# Tuning a minibinder against a YlbF family regulator

Our target was a YlbF family regulator from Anaerostipes sp. 992a, possibly a single domain of it: MTHRLIDSIKQSDYYRDYQECLKALKKKKDVYERFNQFRRQYYALTKDGQENFSEIEKLQQEYHALLVDTDVVEFMDAEDKVCAVMKDMYDTIAEGLEFDMDFMEG

Our starting point was this 89-residue minibinder: MSEEAKKVVEILLKRAERHANEAIEKGEGDEEEIRRLLAAVERVGDALQAGEDLKELLRELAEEIRRFAKSVGIDPTFYDLVISALLQQ

Computed backbone of the complex, before any changes:
């Protein structure tokens, strides 16, 4: 079952668009490298629910030109669309399983 | 505004509209906040087409996005990062 879900996502227009955006971003080698540096630093500042607002602001300031690069922004949006498809699939599965949720009805 | 910045604004607006529509479809979030978000999206889009200055409208959009994102429980990271960068242009 899991492999069929993965295959369904890989055949979707959203996943194809994600791969195309990734290829376009990778052609800009310096931009792709800086984007990976940005994401790594951002992840380090936000993992485990940390609130590093001052450091995040400094990071955003350092990378602001990257954050308005069309290929970067298109990639981030394409990634969001794939994530949204995955969330919809998980929600549909949860609804279809009809777990007993009577304890939630107080 | 550069053509690249215009494309980024267009992506931003389409993403905000998509998130608002998803919330409507799922019955999530506050209806008034969603209406205000979509109105802010429309105002930025209209100003973009008219070639008008977007800075104040982008600030207003950012405020509506923050309220919306909090009410539906989505991560506003994309919006915060991109809008801040646009305002620094």
């Amino acid at each position: 079952m899991t492999h069929r879900l993965i295959d369904s996502i890989k055949q979707s227009d959203y996943y194809r668009d994600y791969q195309e955006c990734l290829k376009a971003l990778k052609k800009k080698k310096d931009v792709y490298e800086r984007f990976n540096q940005f994401r790594r630093q951002y992840y380090a500042l936000t993992k485990d629910g940390q609130e590093n607002f001052s450091e995040i602001e400094k990071l955003q300031q350092e990378y602001h030109a990257l954050l308005v690069d069309t290929d970067v922004v298109e990639f981030m949006d394409a990634e969001d669309k794939v994530c949204a498809v995955m969330k919809d699939m998980y929600d549909t599965i949860a609804e279809g399983l009809e777990f007993d949720m009577d304890f939630m009805e107080g | 505004m550069s053509e690249e910045a215009k494309k980024v604004v267009e992506i931003l607006l389409k993403r905000a509209e998509r998130h608002a529509n998803e919330a409507i479809e799922k019955g999530e979030g506050d209806e008034e906040e969603i209406r205000r978000l979509l109105a802010a999206v429309e105002r930025v889009g209209d100003a973009l087409q008219a070639g008008e200055d977007l800075k104040e409208l982008l600030r207003e959009l950012a405020e509506e996005i923050r309220r919306f994102a909090k009410s539906v429980g989505i991560d506003p990271t994309f919006y915060d990062l991109v809008i801040s960068a646009l305002l620094q242009q």

The site was almost entirely helical. The binder's helix 4 lay against target residues including F38, Y42, Q60, H64, L67 and M76. Its helix 1 ran past the target's V68 and V73 and on toward the acidic D77, D80 and D88.

Every structure and outcome here was computed, so binding was predicted and never measured. Each mutant was built on the best design so far, which I'll call the working design. Mutations always refer to the binder.

## 1. V8I/R18N/A85E

Following V8I/R18N/A85E, the binder was predicted to bind far more weakly, and it found no reliable placement. In helix 1, V8 had touched the target's V68 and V73, and R18 had formed salt bridges to its D77 and D80. In helix 4, A85 had faced the target's H64 and L67. Added bulk, lost charge pairing or an acid beside a greasy surface could each have been responsible.

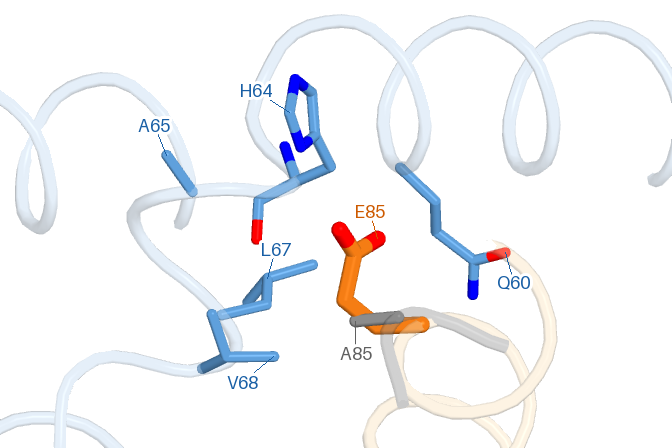
A85E near target Q60, H64, A65, L67 and V68, with the old side chain gray, the new one orange and the target's residues blue. In every panel, a dashed line is a polar contact in that particular model; some don't hold up in repeat predictions, and the text doesn't count them.

## 2. K7L/I11V/R18K

Carrying K7L/I11V/R18K, the binder formed a far weaker predicted interaction, again without a dependable pose. All three sat in helix 1: K7 had rested on the target's T70, and I11 on its V73, E74 and D77. Lysine kept the charge at position 18 but lacked arginine's broad hydrogen-bonding head. We couldn't separate these effects, and the starting design stayed.

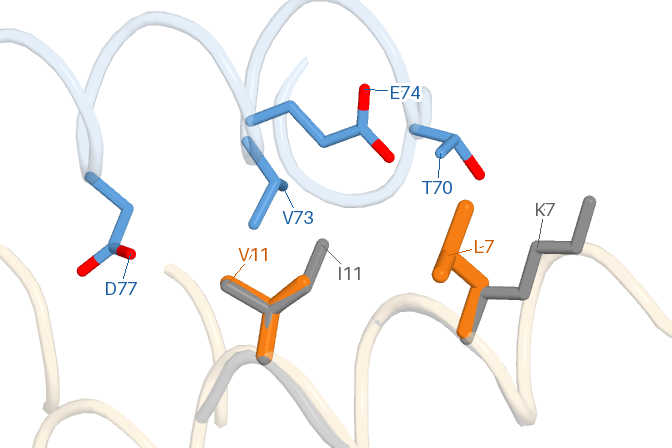
I11V and K7L near target T70, V73, E74 and D77, with the mutant laid onto the earlier design's pose.

## 3. R15H/A85G

Against the working design, R15H/A85G won on predicted affinity. In helix 1, R15 had made salt bridges to the target's D77 and D80; histidine instead lay against both and hydrogen-bonded to D80. Glycine at 85 only grazed the target's H64, L67 and V68.

Nearby, binder L81, V82 and Q88 gained contact with target Y42, V73 and Q61, respectively, though hydrogen bonds to target Q60 disappeared. Smaller residues may have let the helices settle differently. Both mutations went forward.

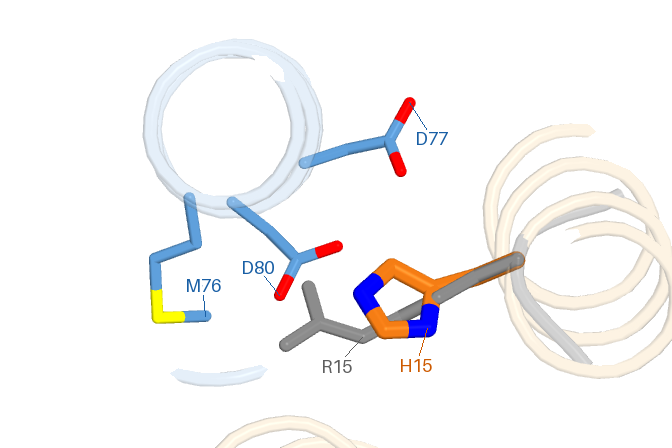
R15H beside target M76, D77 and D80.

## 4. H15Y/H19K

Against the target, H15Y/H19K made for a far worse predicted binder, with no trustworthy pose. Both helix 1 histidines had hydrogen-bonded to the target's D80. Lysine might seem a natural partner for aspartate, but perhaps its length, or tyrosine's larger ring, didn't suit the geometry.

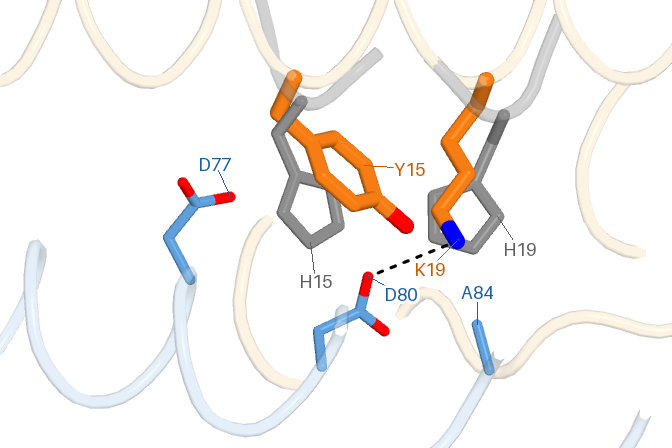
H15Y and H19K near target D77, D80 and A84.

## 5. H15R/L81Q/Q88L

With H15R/L81Q/Q88L engineered in, the target was expected to find the binder a looser partner. Arginine restored the salt bridges to target D77 and D80, while binder K7 lost one to target E74. In helix 4, glutamine at 81 kept the target's F38 and L67 but lost Y42 and Q60, and leucine at 88 touched the same target residues as before. Recovering salt bridges wasn't enough in this combination.

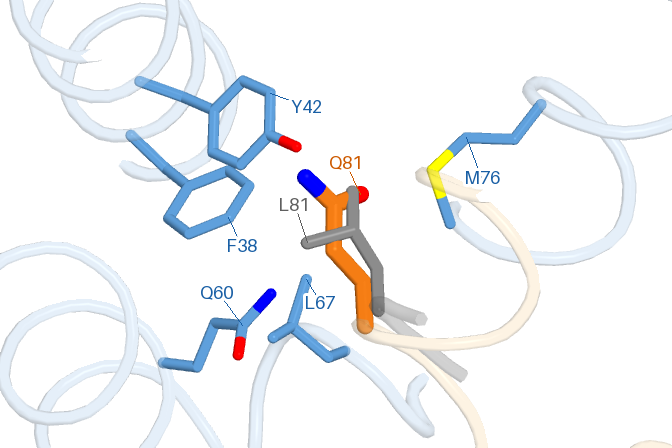
L81Q among target F38, Y42, Q60, L67 and M76.

## 6. E4R/L81F/V82I

Following E4R/L81F/V82I, predicted binding was far weaker. Early in helix 1, E4 had touched the target's T70; arginine lost that contact and came near the like charge of target K28. The larger residues at 81 and 82 kept their old partners, and binder D75 gained a hydrogen bond to target Y42. Repulsion was a plausible culprit, though crowding in helix 4 could also have contributed.

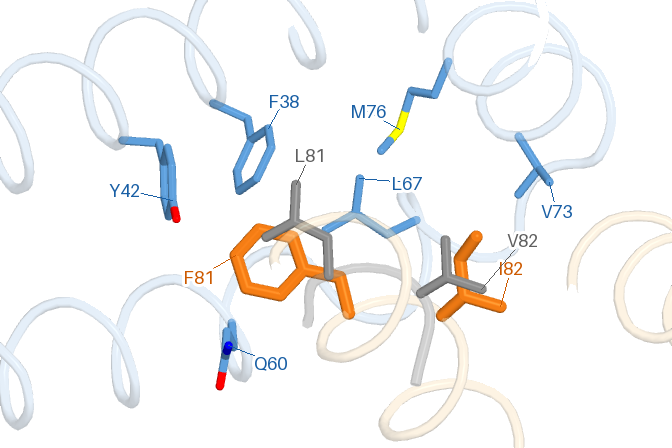
L81F and V82I among target F38, Y42, Q60, L67, V73 and M76.

## 7. V8A

Carrying V8A, the binder formed a stronger predicted interaction than the working design. Valine had touched the target's V68 and V73, whereas alanine touched only V68. Binder L81 also lost target L67, so the contacts didn't explain the gain. Alanine favors helices and may have fitted this spot more comfortably. This single mutation joined the working design.

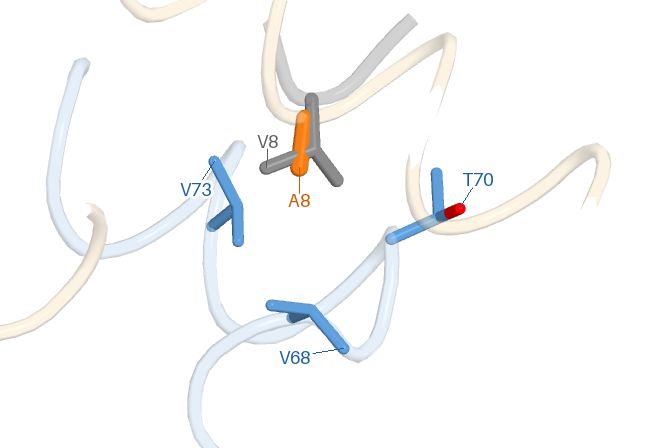
V8A near target V68, T70 and V73.

## 8. F78L

Against the working design, F78L lost on predicted affinity. In helix 4, the phenylalanine ring had spanned the target's V73, M76 and D77. Leucine no longer reached V73, and although binder L81 regained target L67, that apparently didn't compensate. This lone change suggested that the broad ring covered the surface better.

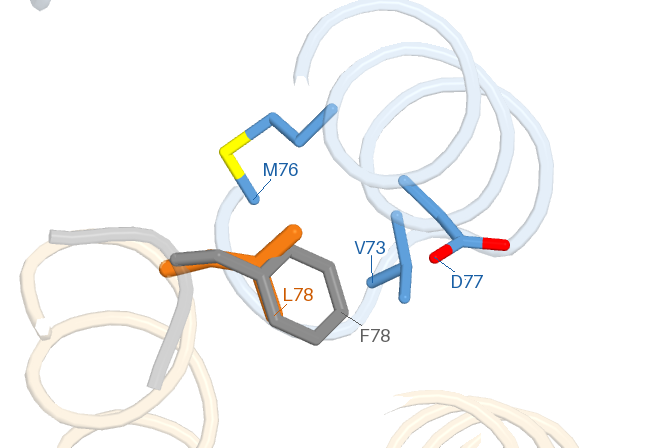
F78L against target V73, M76 and D77.

## 9. T77Y/L81F

Against the target, T77Y/L81F made for an essentially unchanged binder in the prediction. Tyrosine at 77 kept threonine's contact with target Y42, added M76 and hydrogen-bonded to E79. Phenylalanine at 81 traded target Y42 for L67. Meanwhile, binder H15 lost its contact with target D77 and its hydrogen bond to D80. Gains and losses may have cancelled, and neither mutation was kept.

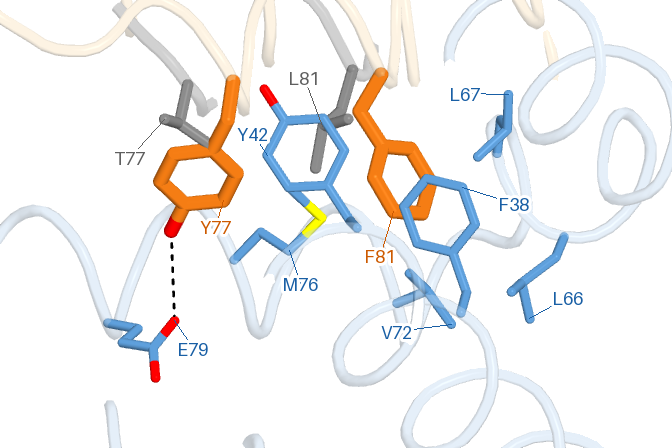
L81F and T77Y among target F38, Y42, L66, L67, V72, M76 and E79.

## 10. I74V/T77I/S84T

With I74V/T77I/S84T built in, the target was predicted to find the binder a looser partner. Position 74, in a loop, made no lasting target contact either way. Positions 77 and 84 still touched target Y42 and Q60, respectively. Binder L81 gained target L67, and binder H15 lost target D77. These small shifts offered no clear explanation.

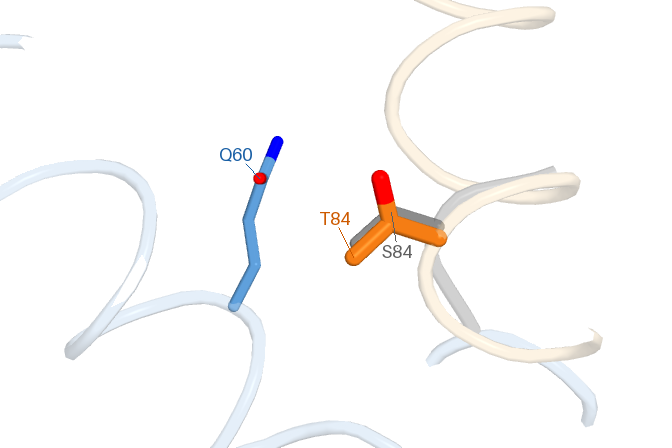
S84T beside target Q60.

## 11. L81I/Q88N

Following L81I/Q88N, the binder was predicted to bind about as strongly as before. Isoleucine kept the target's F38, Y42 and M76 and added L67. The shorter asparagine kept target H64 but lost Q61, while binder Q89 gained a hydrogen bond to that histidine's backbone. The rearrangement brought no net benefit, so the working design stood.

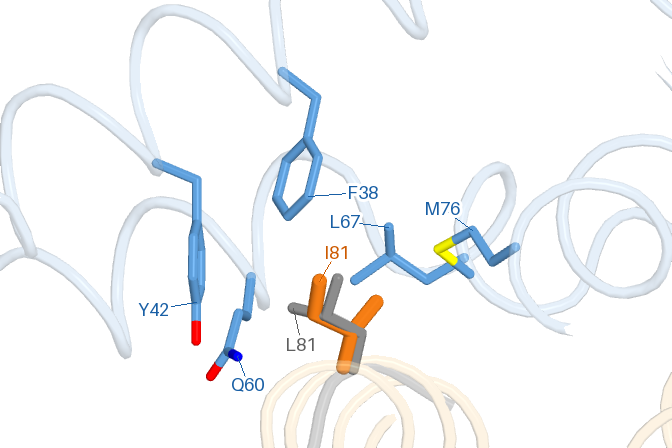
L81I among target F38, Y42, Q60, L67 and M76.

## 12. E4T/I11L

Carrying E4T/I11L, the binder formed a predicted interaction that roughly matched the working design's. E4 had hydrogen-bonded to the backbone of target T70, but beside the like-charged D69. Threonine barely reached either, perhaps shedding a benefit and a penalty together. Leucine at 11 kept target V73 and exchanged D77 for E74. Neither change went forward.

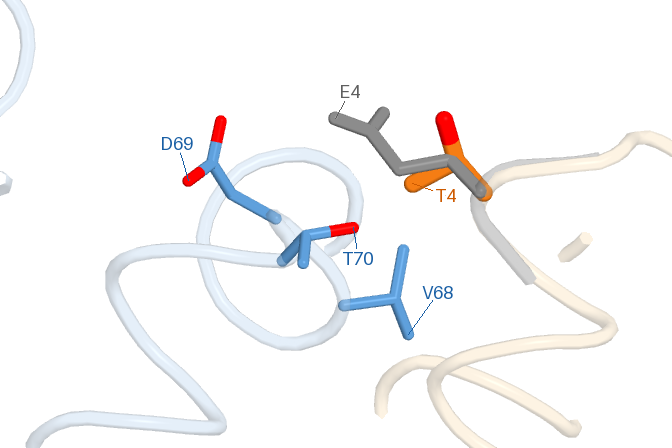
E4T near target V68, D69 and T70.

## 13. H19E/E56A/Q88A

Against the working design, H19E/E56A/Q88A won on predicted affinity. At 19, a hydrogen bond to target D80 gave way to a like-charge pairing, normally unfavorable. Position 56, in helix 3, had no consistent target contact before or after. Alanine at 88 kept target H64 and lost Q61, while binder F78 gained target D80.

The contacts explained little here. The alanines may have steadied their helices, but no mutation could be credited alone. All three were carried forward.

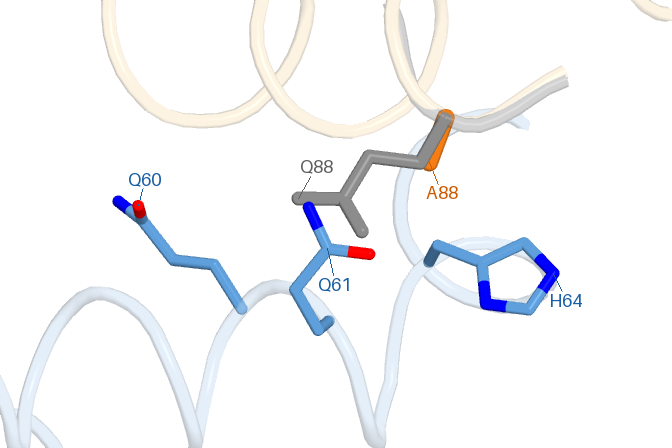
Q88A near target Q60, Q61 and H64.

## 14. S84E/G85K/A88I

Against the target, S84E/G85K/A88I made for a far worse predicted binder, with no credible placement. These small helix 4 residues had faced the target's Q60, H64, L67 and V68. Enlarging them all, and adding charges, probably obstructed the helix's approach. The first mutant had likewise lost its pose while carrying a long, charged residue at 85.

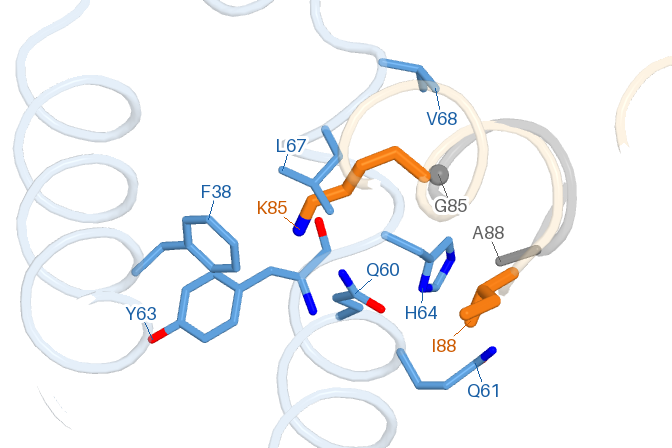
G85K and A88I near target F38, Q60, Q61, Y63, H64, L67 and V68, with the mutant laid onto the earlier design's pose.

## 15. I11V/L81I

With I11V/L81I introduced, the target was expected to find the binder a looser partner. Valine still touched target V73 and D77, and isoleucine again added L67. A few contacts appeared elsewhere, but binder E4 lost its hold on target V68, D69 and T70. Since L81I had appeared in a tie, the shorter residue at 11 was the likelier cause, though it was never tested alone.

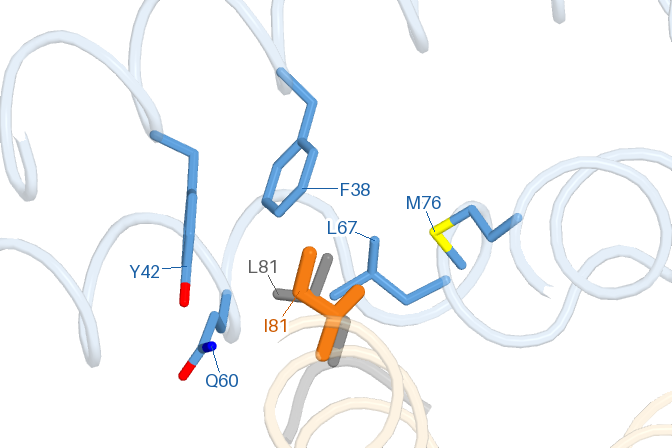
L81I surrounded by target F38, Y42, Q60, L67 and M76.

## 16. L81N

Following L81N, predicted binding was about as strong as before. Asparagine kept target F38, gave up Y42 and M76, touched L67 and hydrogen-bonded to Q60. Binder T77 also gained a hydrogen bond to target Y42. Polar bonds apparently made up for lost hydrophobic contact, and leucine stayed.

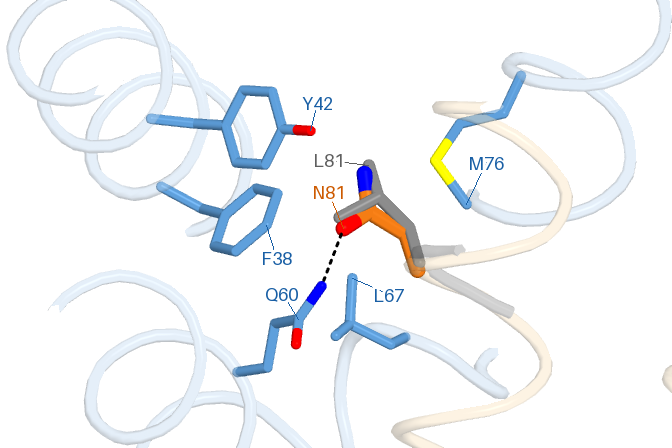
L81N among target F38, Y42, Q60, L67 and M76.

## What this target wanted

The best design was mutant 13, carrying V8A/R15H/H19E/E56A/A85G/Q88A. Its interface was confidently modelled, and its predicted binding was far better than the start's.

Here is its sequence: MSEEAKKAVEILLKHAEREANEAIEKGEGDEEEIRRLLAAVERVGDALQAGEDLKALLRELAEEIRRFAKSVGIDPTFYDLVISGLLAQ

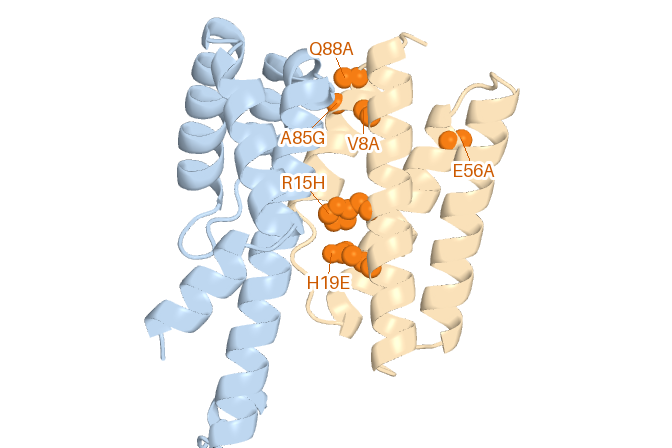
The whole final complex, with the target pale blue, the binder pale orange and side chains that differ from the start as orange spheres.

The predictions favored a hydrophobic center, with binder F78 across target V73 and M76, supported by I11, V82 and L86. Binder position 81, facing target F38, accepted asparagine as readily as leucine.

Along helix 1, the favored design placed H15 against target D77 and D80. It paired binder K7, R18, E22 and K26 with target E74, D77, K81 and D88, respectively, although these salt bridges were never tested individually.

The predictions also favored small residues: alanine at binder position 8 and, in combination with other changes, glycine at 85 and alanine at 88. They argued against replacing F78 with leucine and, less directly, against shortening I11, replacing R18, putting arginine at 4, or bringing long, charged side chains into 84 and 85.